The target is a protein kinase domain-containing protein from Eurotiales.

Target sequence: MRDLRSLAFIRCIKESDTSSIFRATFQGRPCLMKVYHAIEKQPSHPTYREIDPFFCESTAYVRLKERGLCEQGIVPDFYGDKLRPNAVLLEFIPSLMEIDLAKYTEDRAATLLDILHKIHDARIYHGDPYPRNIVLQPETGKVLWIDFDRAQTFPEGPITERQNSWMKINTLMTAELLDLLVRNMG

Starting minibinder: NRAEKELEVLLLKFKLQQVMMQIDEDPDNEDLKKKAEKIREEIKEKLEEYKDILSKDIIRRLENFLKAI

Backbone model:
């Protein structure tokens, strides 16, 4: 993933405080290139939490790819990362939509929670379990998790009590969101 | 409608939970504590503003959450 000559930029499609997102092609495939702005380290940063969104997302996607989760189509495919500028190269999935209340189904809720369990089994804490990061591909009806730029990727093997607590909180938050979307509370 | 307002307050609860996890990791960070207090007050304001829209169950859950923290 170091051959930049196969990367062709098309245009910037989104700009934010932390990153710019470009439409591109990589090795002839449609691609999103997410380019991260530099982060200045400060002494007050926690020692066991990564706060640089590039490293969060790149590390998570390396693990997602290693565990075959990209191939299952439950997260975007990962084409690689690069330095200078810090960027990740992801599958472009046309027409992705945030799930709204009118499009929610019980089957989609179950699938989203199952995907989160698979992410946790890969020792990844998503860290940002908001509706904007749960998307629908309308052509197939499939749902995906996206946006791992706050994710924490833990070493393989047993997780610590704190890490388990983080994953449990994310699971409970996601389950509470899904319950609202499925149930008769509105 | 009710579902939209219930989602709104639930997402404020999530935001507060995330800040509280950060405070647990960095307990001397006064900026995080100020952020948590602002979100706590926003939840209280929305519970009052939406009291005739939100279900009784959601109101009770949010009130219990605020008491526990």
């Amino acid at each position: 993933m170091r051959d930049l000559r196969s990367l062709a930029f098309i245009r910037c499609i989104k700009e934010s405080d932390t990153s710019s997102i470009f439409r591109a092609t990589f090795q002839g495939r449609p691609c999103l290139m997410k380019v991260y702005h530099a982060i200045e380290k400060q002494p007050s940063h926690p020692t066991y939490r990564e706060i640089d969104p590039f490293f969060c997302e790149s590390t998570a996607y390396v693990r997602l790819k290693e565990r075959g989760l990209c191939e299952q189509g439950i997260v975007p495919d990962f084409y690689g990362d690069k330095l200078r500028p810090n960027a990740v190269l992801l599958e472009f999935i046309p027409s992705l939509m945030e799930i709204d209340l009118a499009k929610y189904t019980e089957d989609r809720a179950a699938t989203l929670l199952d995907i989160l369990h698979k992410i946790h089994d890969a020792r990844i804490y998503h860290g940002d379990p908001y509706p904007r990061n749960i998307v629908l591909q309308p052509e197939t009806g499939k749902v995906l998790w996206i946006d791992f730029d706050r994710a924490q990727t833990f070493p393989e093997g047993p997780i610590t009590e704190r890490q388990n607590s983080w994953m449990k909180i994310n699971t409970l938050m996601t389950a509470e969101l899904l319950d609202l979307l499925v149930r008769n509370m509105g | 409608n009710r579902a939209e307002k219930e989602l709104e307050v639930l997402l404020l609860k999530f935001k507060l939970q995330q800040v509280m996890m950060q405070i647990d990791e960095d307990p001397d960070n006064e900026d995080l504590k100020k952020k948590a207090e602002k979100i706590r007050e926003e939840i209280k304001e929305k519970l009052e503003e939406y009291k005739d829209i939100l279900s009784k169950d959601i109101i009770r859950r949010l009130e219990n959450f605020l008491k526990a923290i």

All structures and outcomes here are computed rather than measured, with effects on binding inferred from how modelled complexes score.

What do Ala3Thr and Asp26Asn do to the starting binder, our first reference?

Prediction: The score is about level, so the reference stays. Binder Thr3 gains a hydrogen bond to target Asn184, and Asn26, in a binder loop, gains one to the backbone of target Ser44. Meanwhile, binder Gln18 loses its bond to target Tyr125, which may offset the gains.

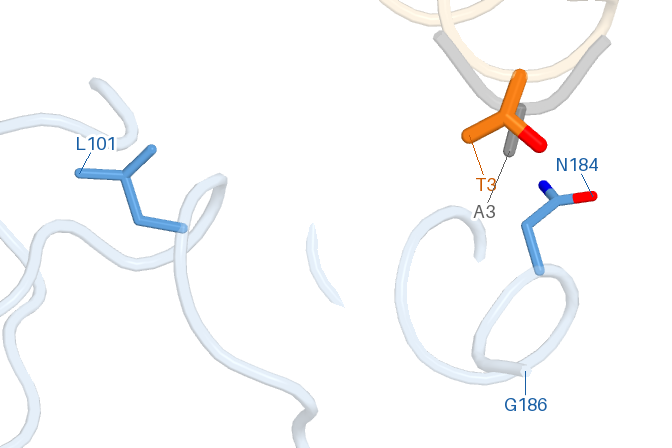
Ala3Thr near target Leu101, Asn184 and Gly186, with the old side chain gray, the new one orange and target residues blue. These views use one predicted model apiece and draw its polar contacts as dashes; some don't hold up in repeat predictions, and the text doesn't count them.

How do Gln18Tyr and Met21Val, both in the binder's first helix, fare together?

Prediction: The pair is far inferior by the score. In the reference, Gln18 hydrogen-bonds to the target's Tyr125 and Gly127 backbone, while Met21 rests against target Tyr125, Trp166 and Ile169. The variant cannot be placed reliably on the target, so its contacts offer no explanation.

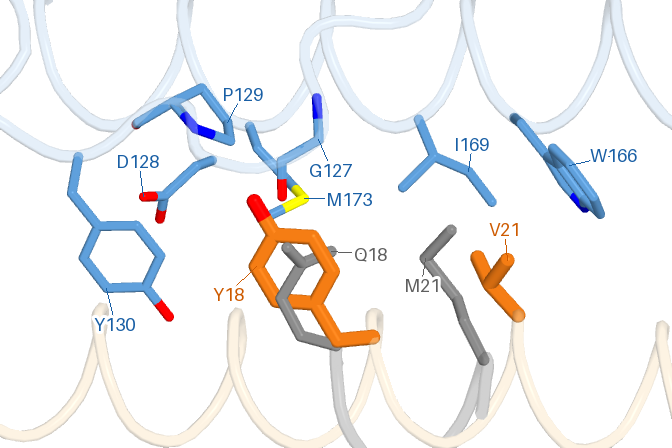
Gln18Tyr and Met21Val, with target Gly127, Tyr130, Trp166 and Ile169.

What about Glu25Met, at the end of that helix?

Prediction: Little changes by the score, and the reference stands. Methionine keeps glutamate's contacts with target Tyr48 and Trp166, trading a salt bridge to target Arg49 for packing against target Arg162. A negative charge seems dispensable here.

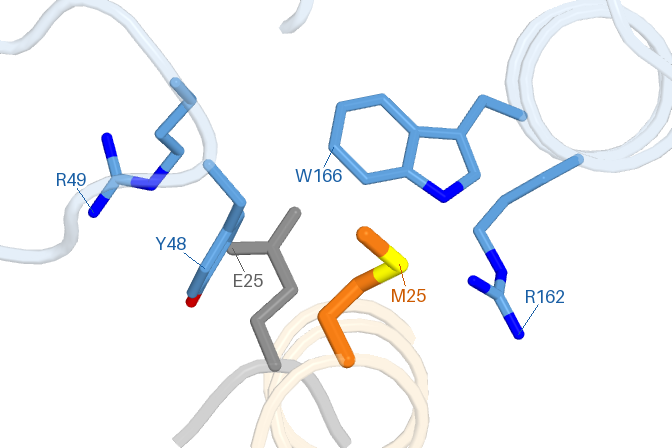
Glu25Met among target Tyr48, Arg49, Arg162 and Trp166.

What follows from Leu11Phe, nearer the middle of the helix?

Prediction: This design is far superior by the score and becomes the reference. Like leucine, phenylalanine lies against target Tyr130 and Pro131, but its broad face probably fits their rings more fully. Binder Leu10 also gains contact with target Leu177, and binder Gln17 with target Met173, although binder Gln18 loses its bond to target Tyr125.

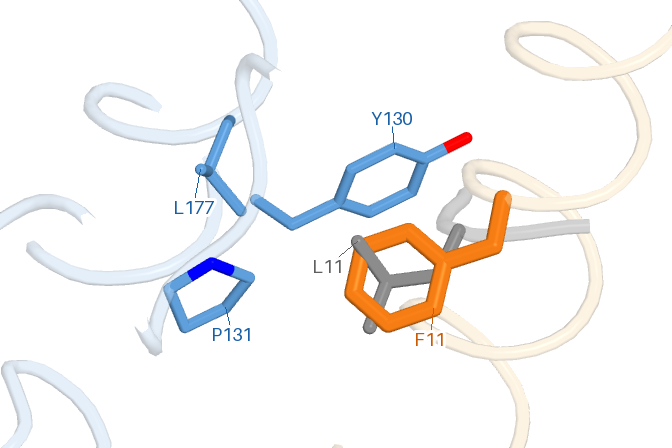
Leu11Phe beside target Tyr130, Pro131 and Leu177.

With Phe11 carried forward, what does Lys13Arg do?

Prediction: By the score, it is far inferior. Binder Lys13 packs against target Glu176 and forms a salt bridge with it. Arginine keeps the charge, yet yields no trustworthy model of the complex. Its wider tip may fit poorly, but that is a guess.

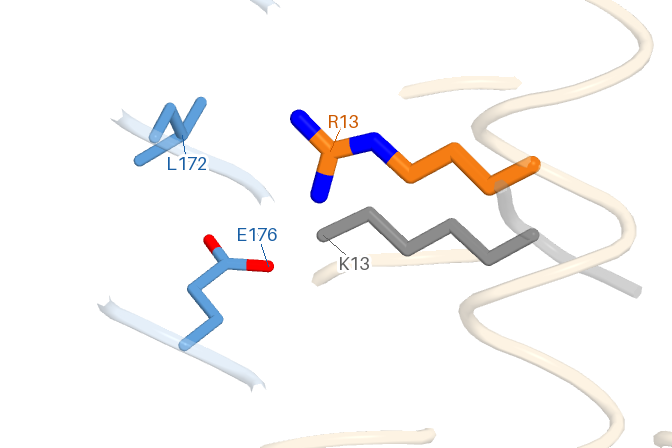
Lys13Arg with target Leu172 and Glu176.

How does the binder respond to Phe14Leu?

Prediction: Leucine proves far inferior by the score. Phe14 sits against target Tyr130, Met173 and Leu177. Leucine keeps the first two and touches target Pro129, but no longer reaches Leu177. Neighbouring binder residues add contacts, apparently without making up for the ring.

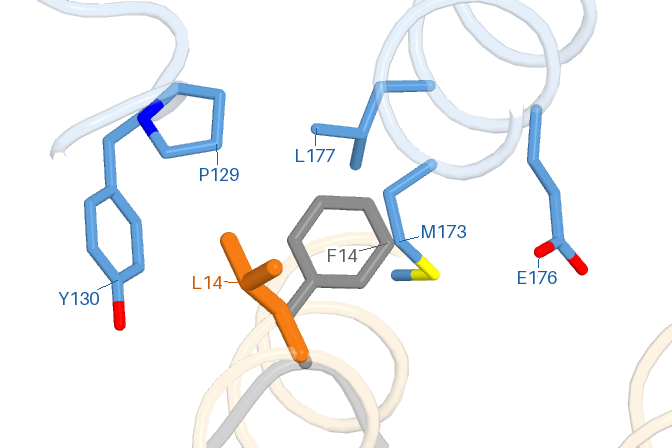
Phe14Leu amid target Pro129, Tyr130, Met173 and Leu177.

Back at binder position 11, what comes of Phe11Val?

Prediction: The result is far inferior by the score, so Phe11 remains. Valine touches target Tyr130 but loses Pro131, and binder Leu10 parts from target Leu177. The ranking of valine, leucine and phenylalanine against one another is incomplete, but both smaller residues trail the ring, suggesting this patch rewards a broad surface.

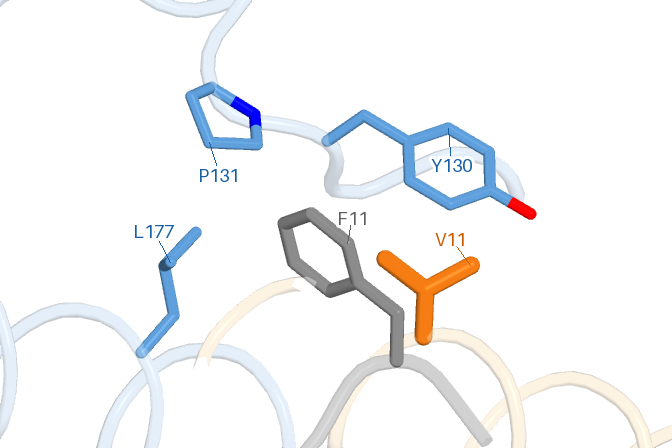
Phe11Val next to target Tyr130, Pro131 and Leu177.

What happens when Ala3Phe joins Met21Leu?

Prediction: Together they are inferior by the score. Near the binder's tip, Phe3 adds target Leu180 and Leu181 to alanine's contact with Asn184. Binder Leu21 keeps target Trp166 and Ile169 but loses Tyr125. That loss may outweigh the extra packing, though this round cannot separate the substitutions.

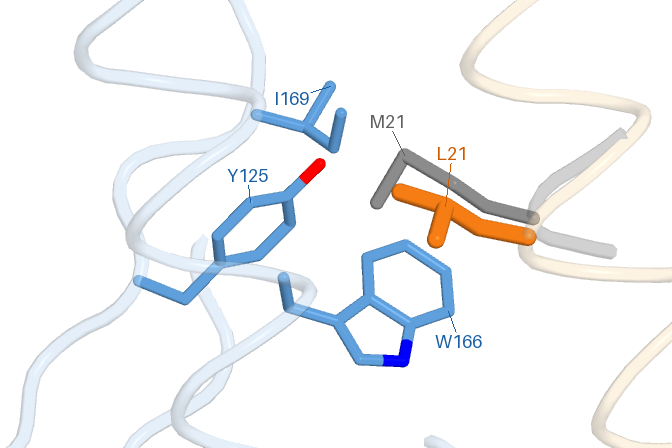
Met21Leu facing target Tyr125, Trp166 and Ile169.

Where do Gln18Tyr and Glu25Lys lead?

Prediction: They give a design far inferior by the score. In the reference, Gln18 hydrogen-bonds to target Gly127 and Tyr130, and Glu25 forms a salt bridge with target Arg162. Lysine could repel that arginine, but the variant's placement is too uncertain to show it.

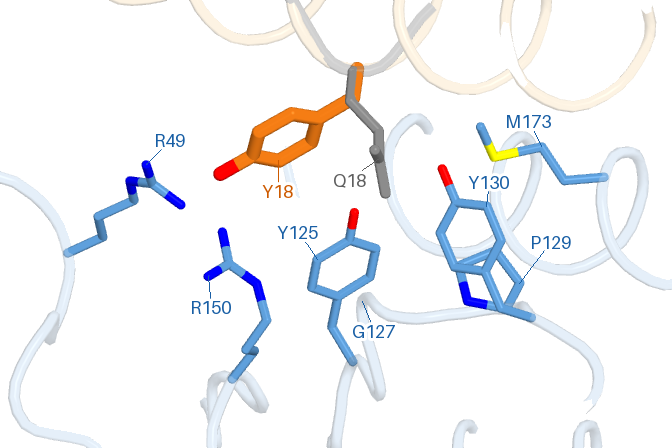
Gln18Tyr laid onto the earlier design's pose, near target Tyr125, Gly127, Tyr130 and Met173.

And Gln18Leu on its own?

Prediction: It roughly ties with the reference, which is retained. Leucine gives up both of glutamine's hydrogen bonds and leans on target Met173, while binder Arg61 gains a salt bridge to target Glu176. These contacts may compensate for the lost bonds.

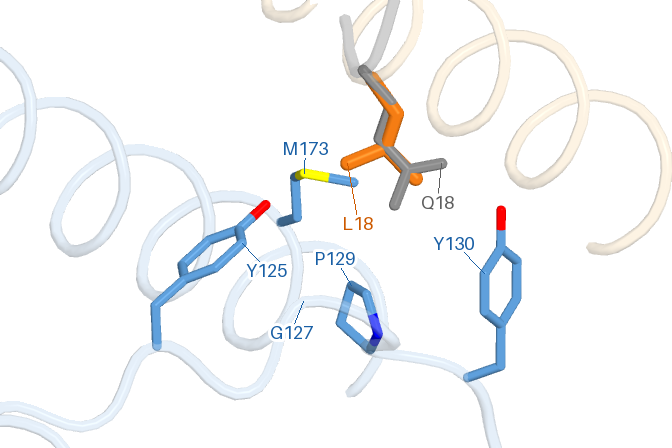
Gln18Leu alongside target Gly127, Tyr130 and Met173.

What is the effect of Phe14His?

Prediction: The score rates histidine far inferior. It keeps contact with target Met173 and Leu177 and adds a hydrogen bond to target Glu176, but loses target Tyr130. Taken with Phe14Leu, this suggests the site needs a large nonpolar ring spanning Tyr130 and Leu177.

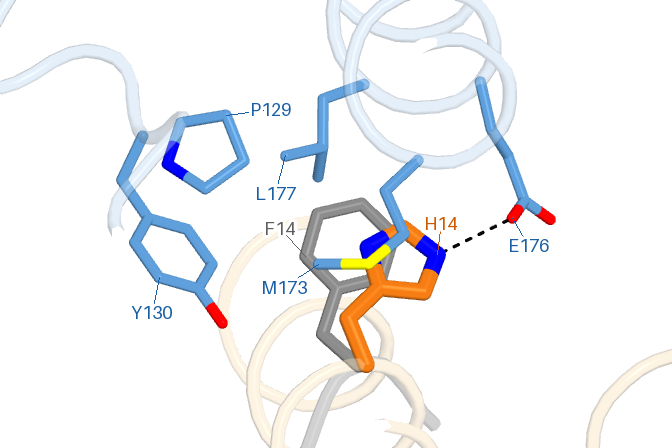
Phe14His with target Tyr130, Met173, Glu176 and Leu177.

How do Gln17Trp and Met21Phe, a helical turn apart, play out?

Prediction: This combination is far inferior by the score. Trp17 extends glutamine's contact with target Met173 to Trp166 and Ile169. Phe21 retains target Tyr125 and Trp166 but loses Ile169, and binder Leu10 leaves target Leu180. Two bulky rings may shift the helix, though neither is tested alone.

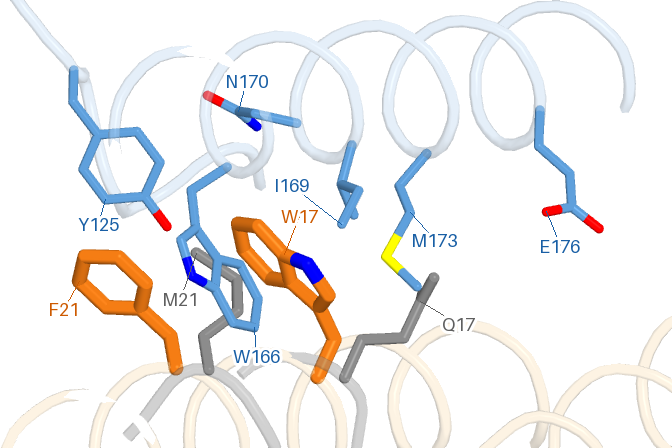
Met21Phe and Gln17Trp near target Tyr125, Trp166, Ile169 and Met173.

What if Ala3Thr comes with Met21Ala?

Prediction: By the score, the variant is far inferior. Thr3 touches target Asn184 as alanine does, whereas Ala21 loses target Tyr125 and only grazes Trp166 and Ile169. Binder Asp24 also loses its salt bridge to target Arg162. Since Thr3 appears in the neutral first round, shortening Met21 is the likelier cause.

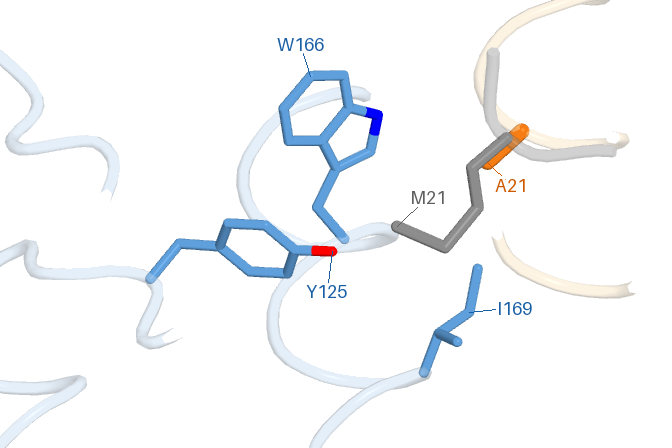
Met21Ala opposite target Tyr125, Trp166 and Ile169.

How does Gln18Ser combine with Met21Trp?

Prediction: The pairing comes out far inferior by the score. Serine may be too short for glutamine's hydrogen bonds, and tryptophan too bulky for methionine's niche by target Trp166. Without a dependable modelled complex, both ideas remain conjecture.

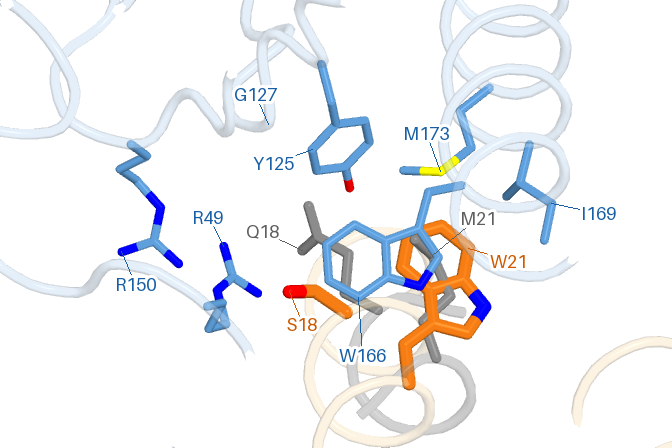
Met21Trp and Gln18Ser, with target Tyr125, Gly127, Trp166 and Ile169.

What do Lys15Arg and Gln18Tyr do together?

Prediction: They are superior by the score, and both are kept. Binder Tyr18 preserves the hydrogen bond to the target's Gly127 backbone, exchanges the one to target Tyr130 for one to Asn170, and packs against target Met173. Binder Phe11 now reaches target Leu177, though binder Asp24 loses its salt bridge to target Arg162.

Arg15, like lysine before it, only brushes target Tyr130. Tyrosine's combination of ring and hydroxyl could explain the gain, but neither substitution is isolated, and Tyr18 also appears in far inferior designs with Val21 or Lys25.

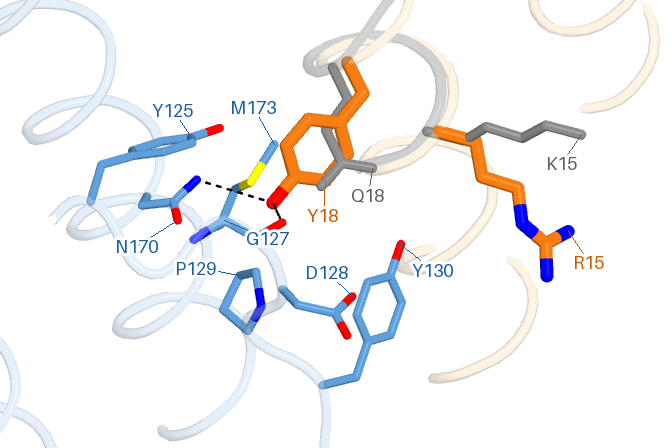
Gln18Tyr and Lys15Arg beside target Gly127, Tyr130, Asn170 and Met173.

The best design overall carries Leu11Phe, Lys15Arg and Gln18Tyr. It is far superior to the start by the score, and its interface is predicted with confidence.

Final sequence: NRAEKELEVLFLKFRLQYVMMQIDEDPDNEDLKKKAEKIREEIKEKLEEYKDILSKDIIRRLENFLKAI

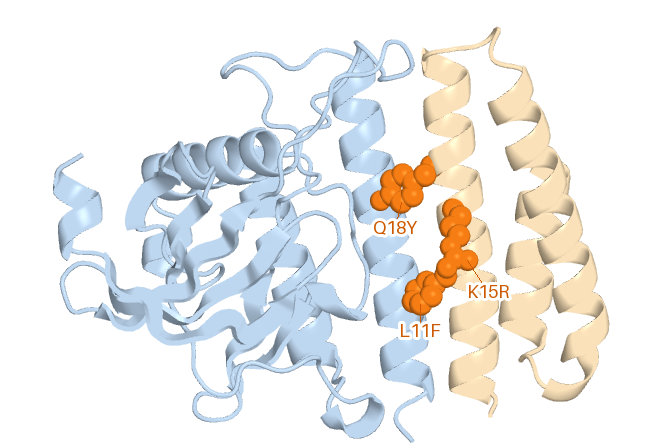
The final complex, with the target pale blue, the binder pale orange and side chains that differ from the start as orange spheres.

The predictions favor a binder whose first helix presents a largely nonpolar face. Phenylalanines at 11 and 14 cover the target's Tyr130, Pro131, Met173 and Leu177, while binder Leu7 and Leu10 meet target Leu180. Flexible Met21 appears well suited to target Tyr125, Trp166 and Ile169: every replacement fares worse, although each comes with a second substitution.

Binder position 18 accepts glutamine or leucine and does best as tyrosine alongside Arg15, while position 25 takes glutamate or methionine. At the edges, binder Lys13 pairs with target Glu176, and the third helix's untested Asp57 and Arg61 pair with target Arg183 and Asp179, respectively.

The predictions argue against smaller side chains at binder positions 11 and 14, histidine at 14, arginine at 13 and, less certainly, lysine at 25 or giving up Met21.